The starting design is an antibody Fv modelled against an AraC-like ligand binding domain protein from Lactobacillus, with VH supplying most of the interface. The target sequence may represent a single domain of that protein.

Target: MLVDYPAGKRRQGGQADDYLITAISFLEDNFTDPACTISELCQQLGLSRSYIYNLFRNKTERSPQQFLTQLRMDQAKELLASSDLTVQAIAHSVGYNDSFTFSKAFKRYQGLSPKSWRQIKNDGN

Starting design: VH: QVQLVQSGAEVKKPGASVKVSCKASGYTSLRSLLHWVRQAPGQGLEWMGYIDLELGIFKYHQNFKDRVTMTRDTSISTAYMELSRLRSDDTAVYYCARLVIPPSGREQKDYWGQGTTVTVSS VL: DIVMSQSPSSLSASVGDRVTITCKSSQSLYDSKNGNNGFAWYQQKPGKSPKLLIYWASIRKSGVPDRFSGSGSGTDFTLTISSLQPEDFATYYCQQEDLSVTFGQGTKLEIK

Predicted starting complex, target first:
């Protein structure tokens, strides 16, 4: 069941857009921290998980977790192409504590392992 | 890490338009909320509005809503502010800024462009 | 529209002085849901962009010296510099913290 809107002296009109702007900005500013999770987002906004999920789905056609994963994987792709950092260092820098978990998530997201993707980019883009 | 780099100074005649750019750079290009703020010589900070680059949502302060347009080019992580029908009292430094208020438990971050001086004179 | 009124508009002081700048908002900025105030202080030096000093009325941003402190709640807010240093001569702005932003007029702090 969808949870009620927050009550009180909040801004009128466009309140769902304001929450979504705040949520996306929070994720964009904090995705490199492994403690940045959808659970933390919900707690920090004081909103239910189902409300946040529906908010993201209705406006962006992505779940909040998909959005967070996209931020992390897009940064990882940039680092793989533009640096000689190890896969482990890149995993840590984009919010993963464990390079195995990162590599599996990256392959699911991109279709290639981090090592393979880097090789293709180094060989000519 | 995050850096906002604005376009160079402009000199304009009254009645013209100016388009100021703001390019986000760093490991992740900023596509979310971006504010525009101006400051006339010897005056305070005046909020003009925001655009959210990811969502394409914008809000203009009522003093500017008939003359300002905020747009983006996501392919180059660049936001634009265009102000039309310029007057001499539009002479100011124009800033782009990322002013995000976290819900709680985290430090607030502020990122500012270097400013773009726009001079409107006959 | 929220109006942010700073006082004084300018202030002359000496190194080592304790200075106080006040800001009053036309509406309460207290957020009962989160237990904080949507209120910030910025510092701006000539020719430079503004810099955040204090957010949620009283939380010092990392890297800001301990001599800066913020207090107040609701509509009345205060920035205090406990022992003024040469680098503190600047203009200070209060701001209501929301997606729609309002700044105070500024307080210019000058060396005596």
């Amino acid at each position: 069941m969808l949870v009620d809107y927050p009550a009180g002296k909040r801004r009128q009109g466009g309140q769902a857009d304001d929450y979504l702007i705040t949520a996306i900005s929070f994720l964009e500013d904090n995705f490199t921290d492994p403690a940045c999770t959808i659970s933390e987002l919900c707690q920090q906004l004081g909103l239910s998980r189902s409300y946040i999920y529906n908010l993201f789905r209705n406006k962006t056609e992505r779940s909040p977790q998909q959005f967070l994963t996209q931020l992390r994987m897009d940064q990882a792709k940039e680092l793989l192409a533009s640096s000689d950092l190890t896969v482990q260092a890149i995993a840590h820098s984009v919010g993963y504590n464990d390079s195995f978990t990162f590599s599996k998530a990256f392959k699911r997201y991109q279709g290639l392992s981090p090592k393979s993707w880097r090789q293709i980019k180094n060989d000519g883009n | 890490q995050v850096q906002l780099v604005q376009s160079g100074a402009e000199v304009k005649k009254p009645g013209a338009s100016v388009k100021v750019s703001c390019k986000a750079s760093g490991y992740t290009s900023l596509r979310s909320l971006l504010h525009w703020v101006r400051q006339a010589p010897g005056q305070g900070l005046e909020w003009m509005g925001y655009i959210d680059l990811e969502l394409g949502i914008f809000k203009y302060h009522q003093n500017f809503k008939d003359r300002v347009t905020m747009t983006r080019d996501t392919s180059i992580s660049t936001a634009y502010m265009e102000l039309s029908r310029l007057r001499s009292d539009d002479t100011a430094v124009y800033y782009c800024a990322r002013l995000v208020i976290p819900p709680s438990g985290r430090e607030q971050k502020d990122y500012w462009g270097q400013g773009t001086t726009v001079t409107v004179s006959s | 529209d929220i109006v942010m009124s700073q006082s004084p508009s300018s202030l002359s002081a000496s190194v080592g002085d304790r200075v106080t700048i006040t800001c009053k908002s036309s509406q309460s900025l207290y957020d009962s849901k989160n237990g904080n105030n949507g209120f910030a202080w910025y510092q701006q030096k000539p020719g430079k962009s503004p810099k955040l000093l204090i957010y949620w009325a009283s939380i010092r941003k990392s890297g800001v010296p301990d001599r800066f402190s913020g207090s107040g709640s609701g509509t009345d807010f205060t920035l205090t510099i406990s022992s003024l240093q040469p680098e503190d001569f600047a203009t200070y702005y209060c701001q209501q913290e929301d997606l729609s932003v309002t700044f105070g007029q500024g307080t210019k702090l000058e060396i005596k």

All structures and binding effects here come from computation and still await testing at the bench. Numbering runs sequentially along each chain, without an antibody scheme. Binder residues are marked VH or VL, and unmarked residues belong to the target.

Ile21, on a target helix, is surrounded by VH Leu33, Tyr50, Asp52, Leu55 and Ile57 and by VL Leu99. Further along, Glu28 forms hydrogen bonds with VH Ser32 and the backbone of VH Arg31. CDR-H3 reaches Phe26, Gln44 and Leu45, and VH Arg106 forms salt bridges with the target's Asp33 and Glu40. Each variant is built on the best design so far, the baseline, and compared with it.

## VH T28N

VH T28N outperforms the starting design in silico and becomes the baseline. The threonine in CDR-H1 rests against Phe31, whereas the asparagine only grazes Phe31 and Gln75. The binder shifts, and VH Leu55 loses contact with Ile21. These contacts do not explain the gain.

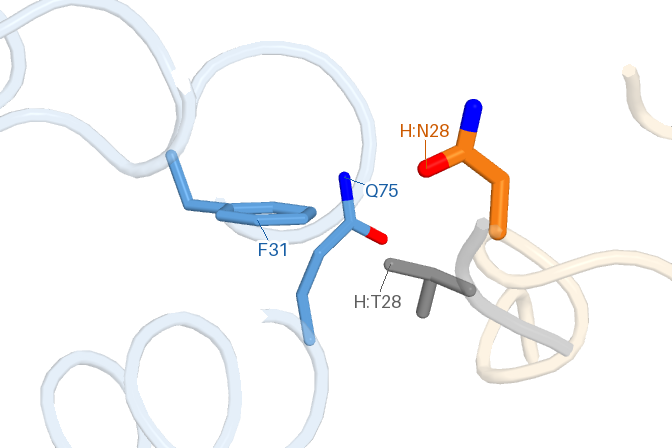
VH T28N beside Phe31 and Gln75, with the old side chain in gray, the new one in orange and target residues in blue. In every panel, a dashed line is a polar contact in that particular model; the text counts only contacts that most of the models share.

## VH E54Q + VL L99N

VH E54Q + VL L99N is predicted to bind far more weakly than the baseline. In CDR-H2, glutamine keeps the contact with Phe67 but lacks the charge for the salt bridge to Arg62. In CDR-L3, asparagine still meets Asp18 but gives up Ile21. Either loss may contribute, and new contacts with Arg10 and Gln12 in the shifted complex evidently do not compensate.

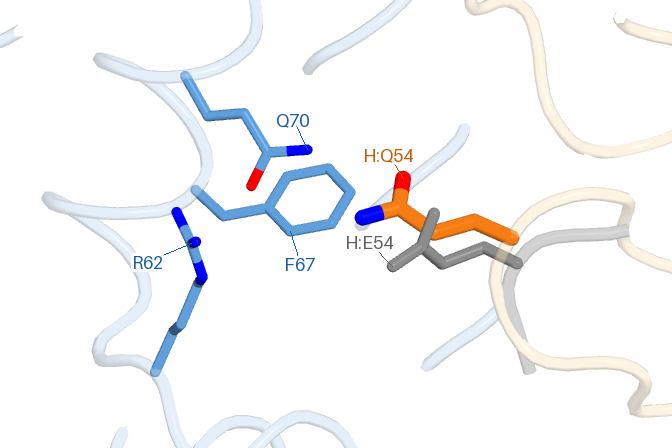
VH E54Q with target Arg62, Phe67 and Gln70.

## VH R106G + VL L99D

In silico, VH R106G + VL L99D underperforms by a wide margin, and the complex cannot be modelled reliably. Glycine removes the side chain that lies against Phe26 and Asn30 and pairs with Asp33 and Glu40. Aspartate puts a negative charge where leucine touches Asp18 and Ile21. Both changes are plausibly harmful, and this variant cannot separate them.

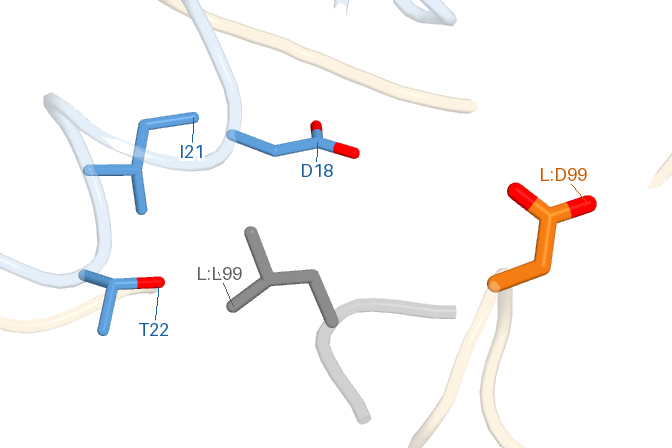
VL L99D laid onto the baseline pose, near target Asp18, Ile21 and Thr22.

## VH D52N + G56Y

VH D52N + G56Y is predicted to bind more tightly, and both mutations join the baseline. VH Asn52 sits against Ile21, which the aspartate hardly reaches. VH Gly56 has no stable contact, but the tyrosine lies against Lys9 and Arg10 and forms a backbone-to-backbone hydrogen bond with Arg11.

As the binder resettles, VH Tyr50 gains a hydrogen bond to Asp18, VH Ile57 meets Arg11 and VH Phe58 meets Arg10. The likely benefit is that CDR-H2 now engages a target loop as well as the helix, although neither mutation can be credited alone.

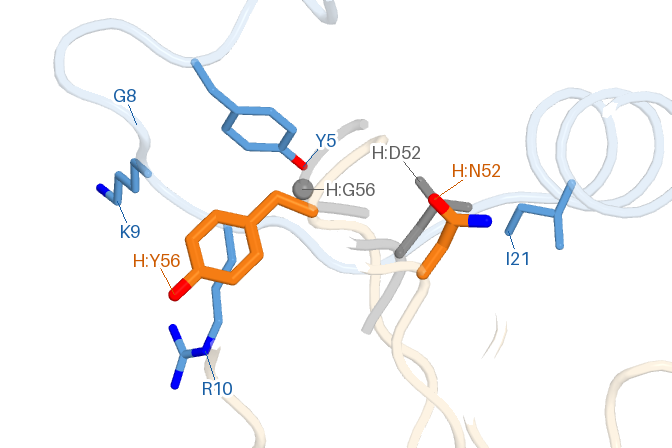
VH D52N + G56Y with target Tyr5, Gly8, Lys9, Arg10 and Ile21.

## VH I101T + VL K33P

Weaker binding is predicted for VH I101T + VL K33P. VH Ile101 covers Ser25 and Phe26, while the smaller, more polar threonine makes a backbone hydrogen bond to Asn30 instead. VL Pro33 touches Gly46 just as the lysine does. The binder moves and CDR-H1 gains some contacts, but the links from VH Arg31 to Asp29, VH Ser32 to Glu28 and VH Tyr50 to Asp18 break, apparently a poor exchange.

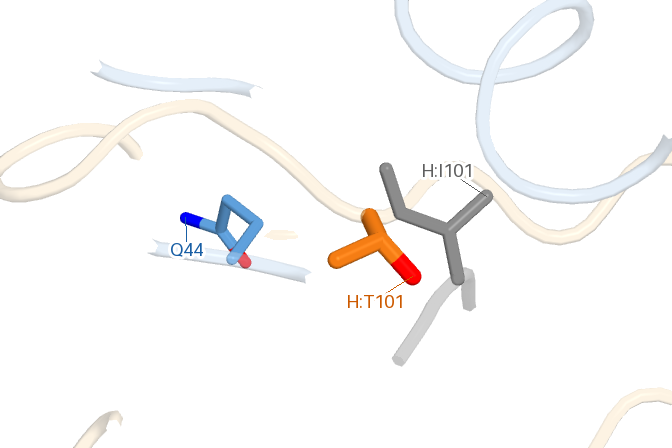
VH I101T near target Gln44, with the old binder laid onto the new pose.

## VH S32A + L55I

VH S32A + L55I underperforms heavily in silico. Alanine keeps the backbone hydrogen bond to Glu28 but has no hydroxyl for the side-chain bond. Isoleucine contacts Leu20 and Ile24, as leucine does. The missing hydrogen bond is the more visible explanation, though isoleucine's different branching could also carry a cost.

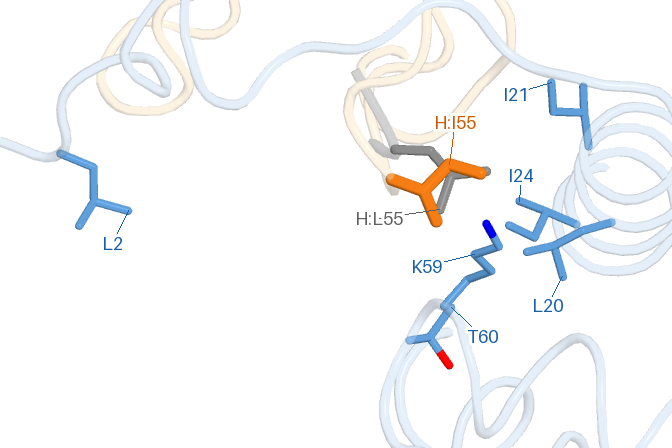
VH L55I among target residues including Leu20, Ile21 and Ile24.

## VH R106L + VL K33P

With VH R106L + VL K33P, predicted binding is much weaker and no dependable binding mode emerges. Leucine could in principle cover Phe26, but it cannot replace arginine's salt bridges to Asp33 and Glu40. The proline, which replaces a lysine beside Gly46, also appears in an earlier unfavorable pair and may share the blame.

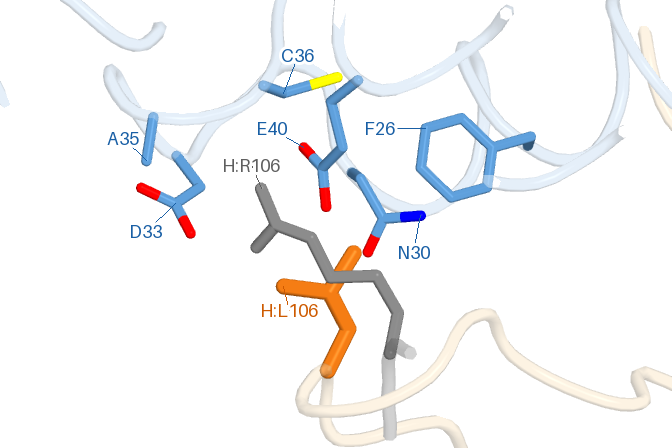
VH R106L laid onto the baseline pose, near target Phe26, Asn30, Asp33 and Glu40.

## VH L33D + Y56W

VH L33D + Y56W falls far below the baseline in silico, and its placement on the target is uncertain. Aspartate replaces a leucine that touches Ile21, and burying a charge against a hydrocarbon side chain is usually costly. Tryptophan may also fit less well than tyrosine along Lys9, Arg10 and Arg11, but its effect is not isolated.

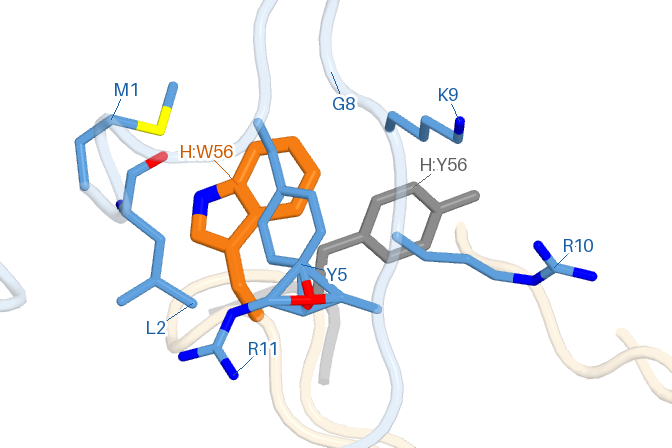
VH Y56W laid onto the baseline pose, near target residues including Lys9, Arg10 and Arg11.

## VH S32N

On its own, VH S32N is predicted to bind much more weakly. Serine holds Glu28 through both backbone and side chain, whereas asparagine keeps no consistent target contact. The backbone hydrogen bond from VH Met70 to Arg10 also disappears. Together with the alanine variant, this suggests that the site needs both small size and a hydroxyl.

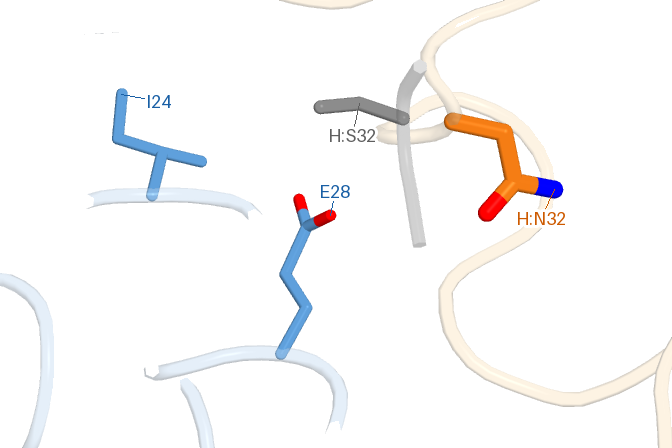
VH S32N with target Ile24 and Glu28.

## VH K59N + P102T

The pair VH K59N + P102T greatly underperforms in silico and yields no trustworthy model of the complex. In the baseline, VH Lys59 forms a salt bridge with Asp18 and VH Pro102 rests on Thr22. Asparagine removes the charge, and threonine removes a ring that restrains CDR-H3, so either could account for the decline.

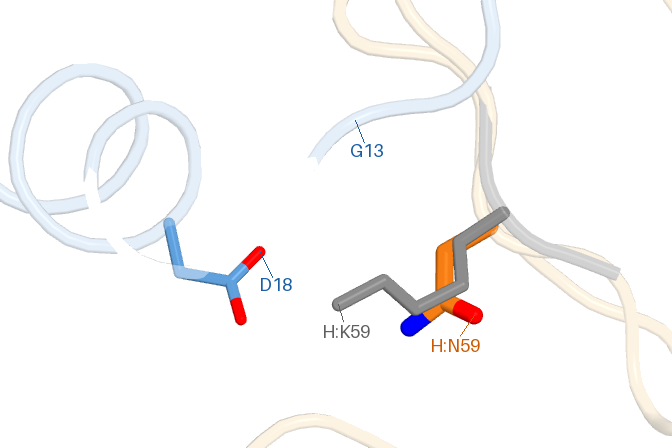
VH K59N laid onto the baseline pose, near target Gly13 and Asp18.

## VH L55D + F58T

Far weaker binding is predicted for VH L55D + F58T, again without a reliable complex. Aspartate is probably a poor partner for Leu20 and Ile24, the hydrophobic neighbors of VH Leu55. VH Phe58 lies along Arg10, Arg11 and Gln12, pairing its backbone with those of Arg11 and Gly13. Threonine retains the backbone groups but offers much less surface to support that arrangement.

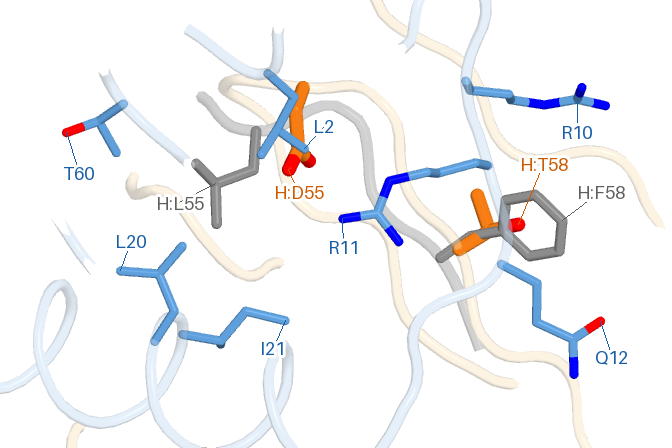
VH L55D + F58T laid onto the baseline pose, near target Arg10, Arg11, Gln12, Leu20 and Ile21.

## VH G105S

VH G105S underperforms sharply in silico. The glycine in CDR-H3 makes a backbone hydrogen bond to Gln44, while serine has no lasting contact. The binder shifts, losing the packing of VH Arg106 against Phe26 and VH Arg31 against Glu28, along with the bond from VH Met70 to Arg10. Glycine permits backbone angles that other residues resist, and this loop may depend on that freedom.

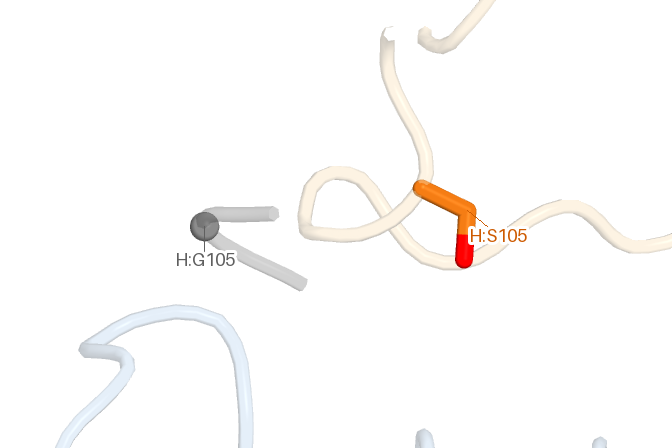
VH G105S with the old binder laid onto the new pose and no target residue close enough to draw.

## VH L33K + L55F

VH L33K + L55F is expected to bind far more weakly. Lysine leaves Ile21 and only brushes Ser25 and Glu28. Phenylalanine keeps Ile24 but trades Leu20 for Thr60 and Phe67. The rearranged complex gains a backbone hydrogen bond to Gln12 but loses the links from VH Arg31 to Asp29, VH Ser32 to Glu28 and VH Tyr56 to Arg10. Added charge, added bulk or both seem to disturb the fit along the helix.

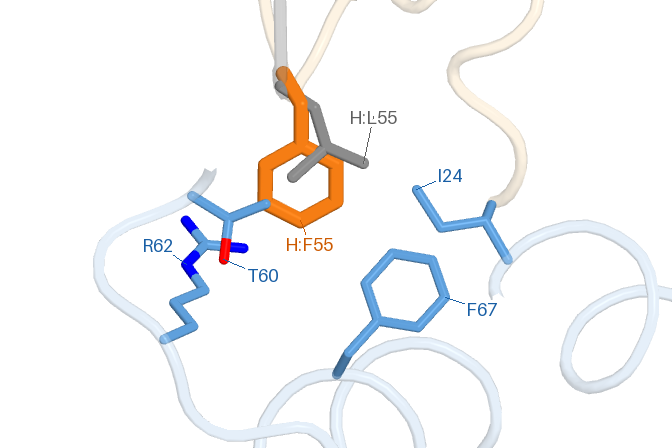
VH L55F near target Ile24, Thr60, Arg62 and Phe67, with the old binder laid onto the new pose.

## VL L99D

Alone, VL L99D strongly underperforms in silico, leaving the binding mode unresolved. Leucine contacts Asp18 and Ile21, and aspartate would probably repel the first and cover the second poorly. This mutation is therefore sufficient for a large decline, so its earlier pairing with VH R106G says little about the arginine.

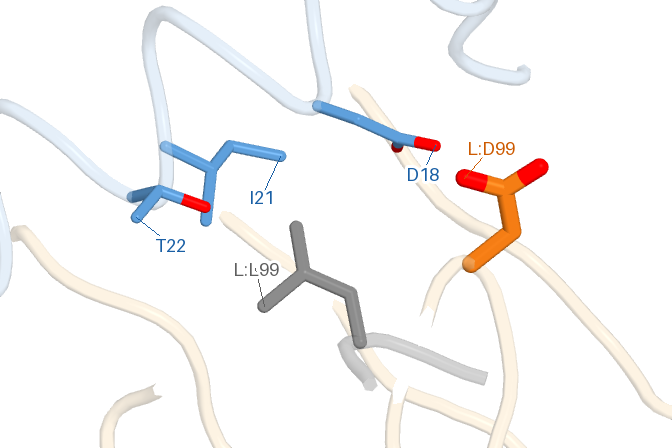
The single mutation VL L99D laid onto the baseline pose, beside target Asp18, Ile21 and Thr22.

## VH L33Y

Predicted binding is much weaker with VH L33Y, and the binder cannot be placed with confidence. The aromatic ring may be too large for the space leucine fills against Ile21. Since the variants carrying aspartate or lysine here also fare badly, a medium-sized aliphatic side chain appears to suit the site.

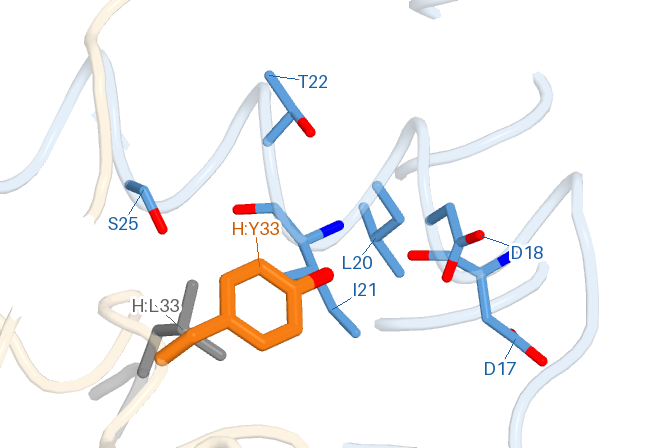
VH L33Y laid onto the baseline pose, near target residues including Asp18, Ile21 and Ser25.

## VH R31G

VH R31G underperforms the baseline by a large margin in silico. Arginine lies against Glu28 and forms a salt bridge with Asp29, whereas glycine keeps only a faint contact with Glu28. As the binder moves, VH Ser32 loses both hydrogen bonds to Glu28 and VH Ile101 leaves Ser25. The arginine thus seems to position its neighbors as well as supply a charge.

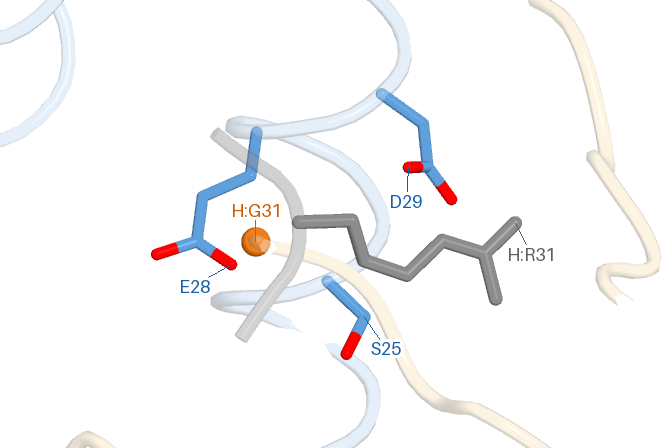
VH R31G with target Ser25, Glu28 and Asp29.

## VH E54Y + P103I

Tighter binding is predicted for VH E54Y + P103I, and both mutations are kept. Tyrosine gives up the salt bridge to Arg62 and nestles among Val3, Asp4, Tyr5, Pro6, Ile24, Thr60 and Phe67. In CDR-H3, proline only skims Gln44, while isoleucine fits against Thr22, Phe26, Gln44 and Leu45. VH Leu30 also gains contact with Leu2, and VH Ser104 forms a hydrogen bond to Gln44. Broader packing probably explains the gain, though each mutation's share is unknown.

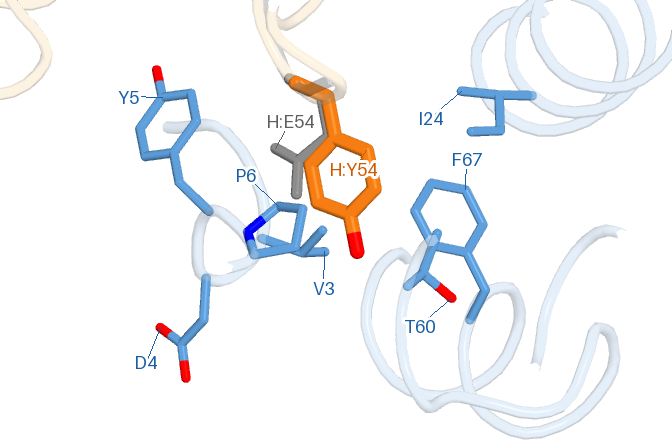
VH E54Y with target Val3, Asp4, Tyr5, Pro6, Ile24, Thr60 and Phe67.

## What the target favors

The best design overall carries VH T28N + D52N + E54Y + G56Y + P103I, with VL unchanged. It far outperforms the starting design in silico, and its interface is modelled with confidence.

Final design: VH: QVQLVQSGAEVKKPGASVKVSCKASGYNSLRSLLHWVRQAPGQGLEWMGYINLYLYIFKYHQNFKDRVTMTRDTSISTAYMELSRLRSDDTAVYYCARLVIPISGREQKDYWGQGTTVTVSS VL: DIVMSQSPSSLSASVGDRVTITCKSSQSLYDSKNGNNGFAWYQQKPGKSPKLLIYWASIRKSGVPDRFSGSGSGTDFTLTISSLQPEDFATYYCQQEDLSVTFGQGTKLEIK

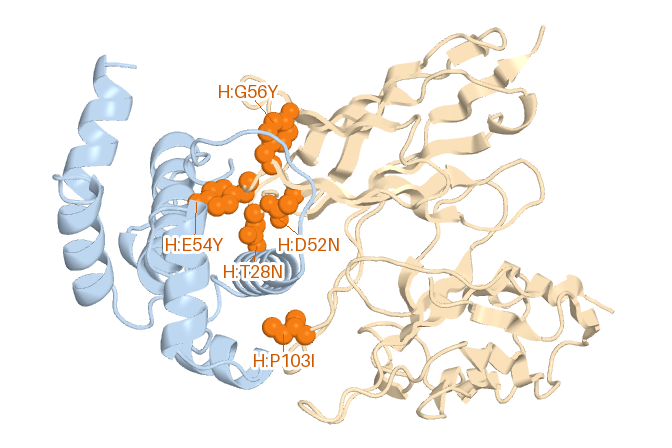
The final complex, with the target in pale blue, the binder in pale orange and side chains that differ from the start as orange spheres.

The predictions favor a hydrophobic center over Leu20, Ile21 and Ile24, with leucine at VH 33, VH 55 and VL 99. Beside it, they favor close polar partners for the target's acidic residues: the small hydroxyl of VH Ser32 for Glu28 and the positive charge of VH Arg31 for Asp29. VH Lys59 and VH Arg106 appear to serve similar roles, although they are only changed in pairs.

Around this center, the favored designs extend their packing. Tyrosines at VH 54 and VH 56, together with VH Phe58, engage the target's N-terminal loop, while isoleucines at VH 101 and VH 103 cover Phe26. Neutral VH Asn52 sits against Ile21. The evidence for these positions also comes from paired mutations, and the benefit of VH Asn28 has no clear structural explanation.

The predictions argue against charge or aromatic bulk in place of the central leucines, against removing the partners of Glu28 and Asp29, and against adding a side chain at VH Gly105. They favor keeping that core intact and filling the space at its edges.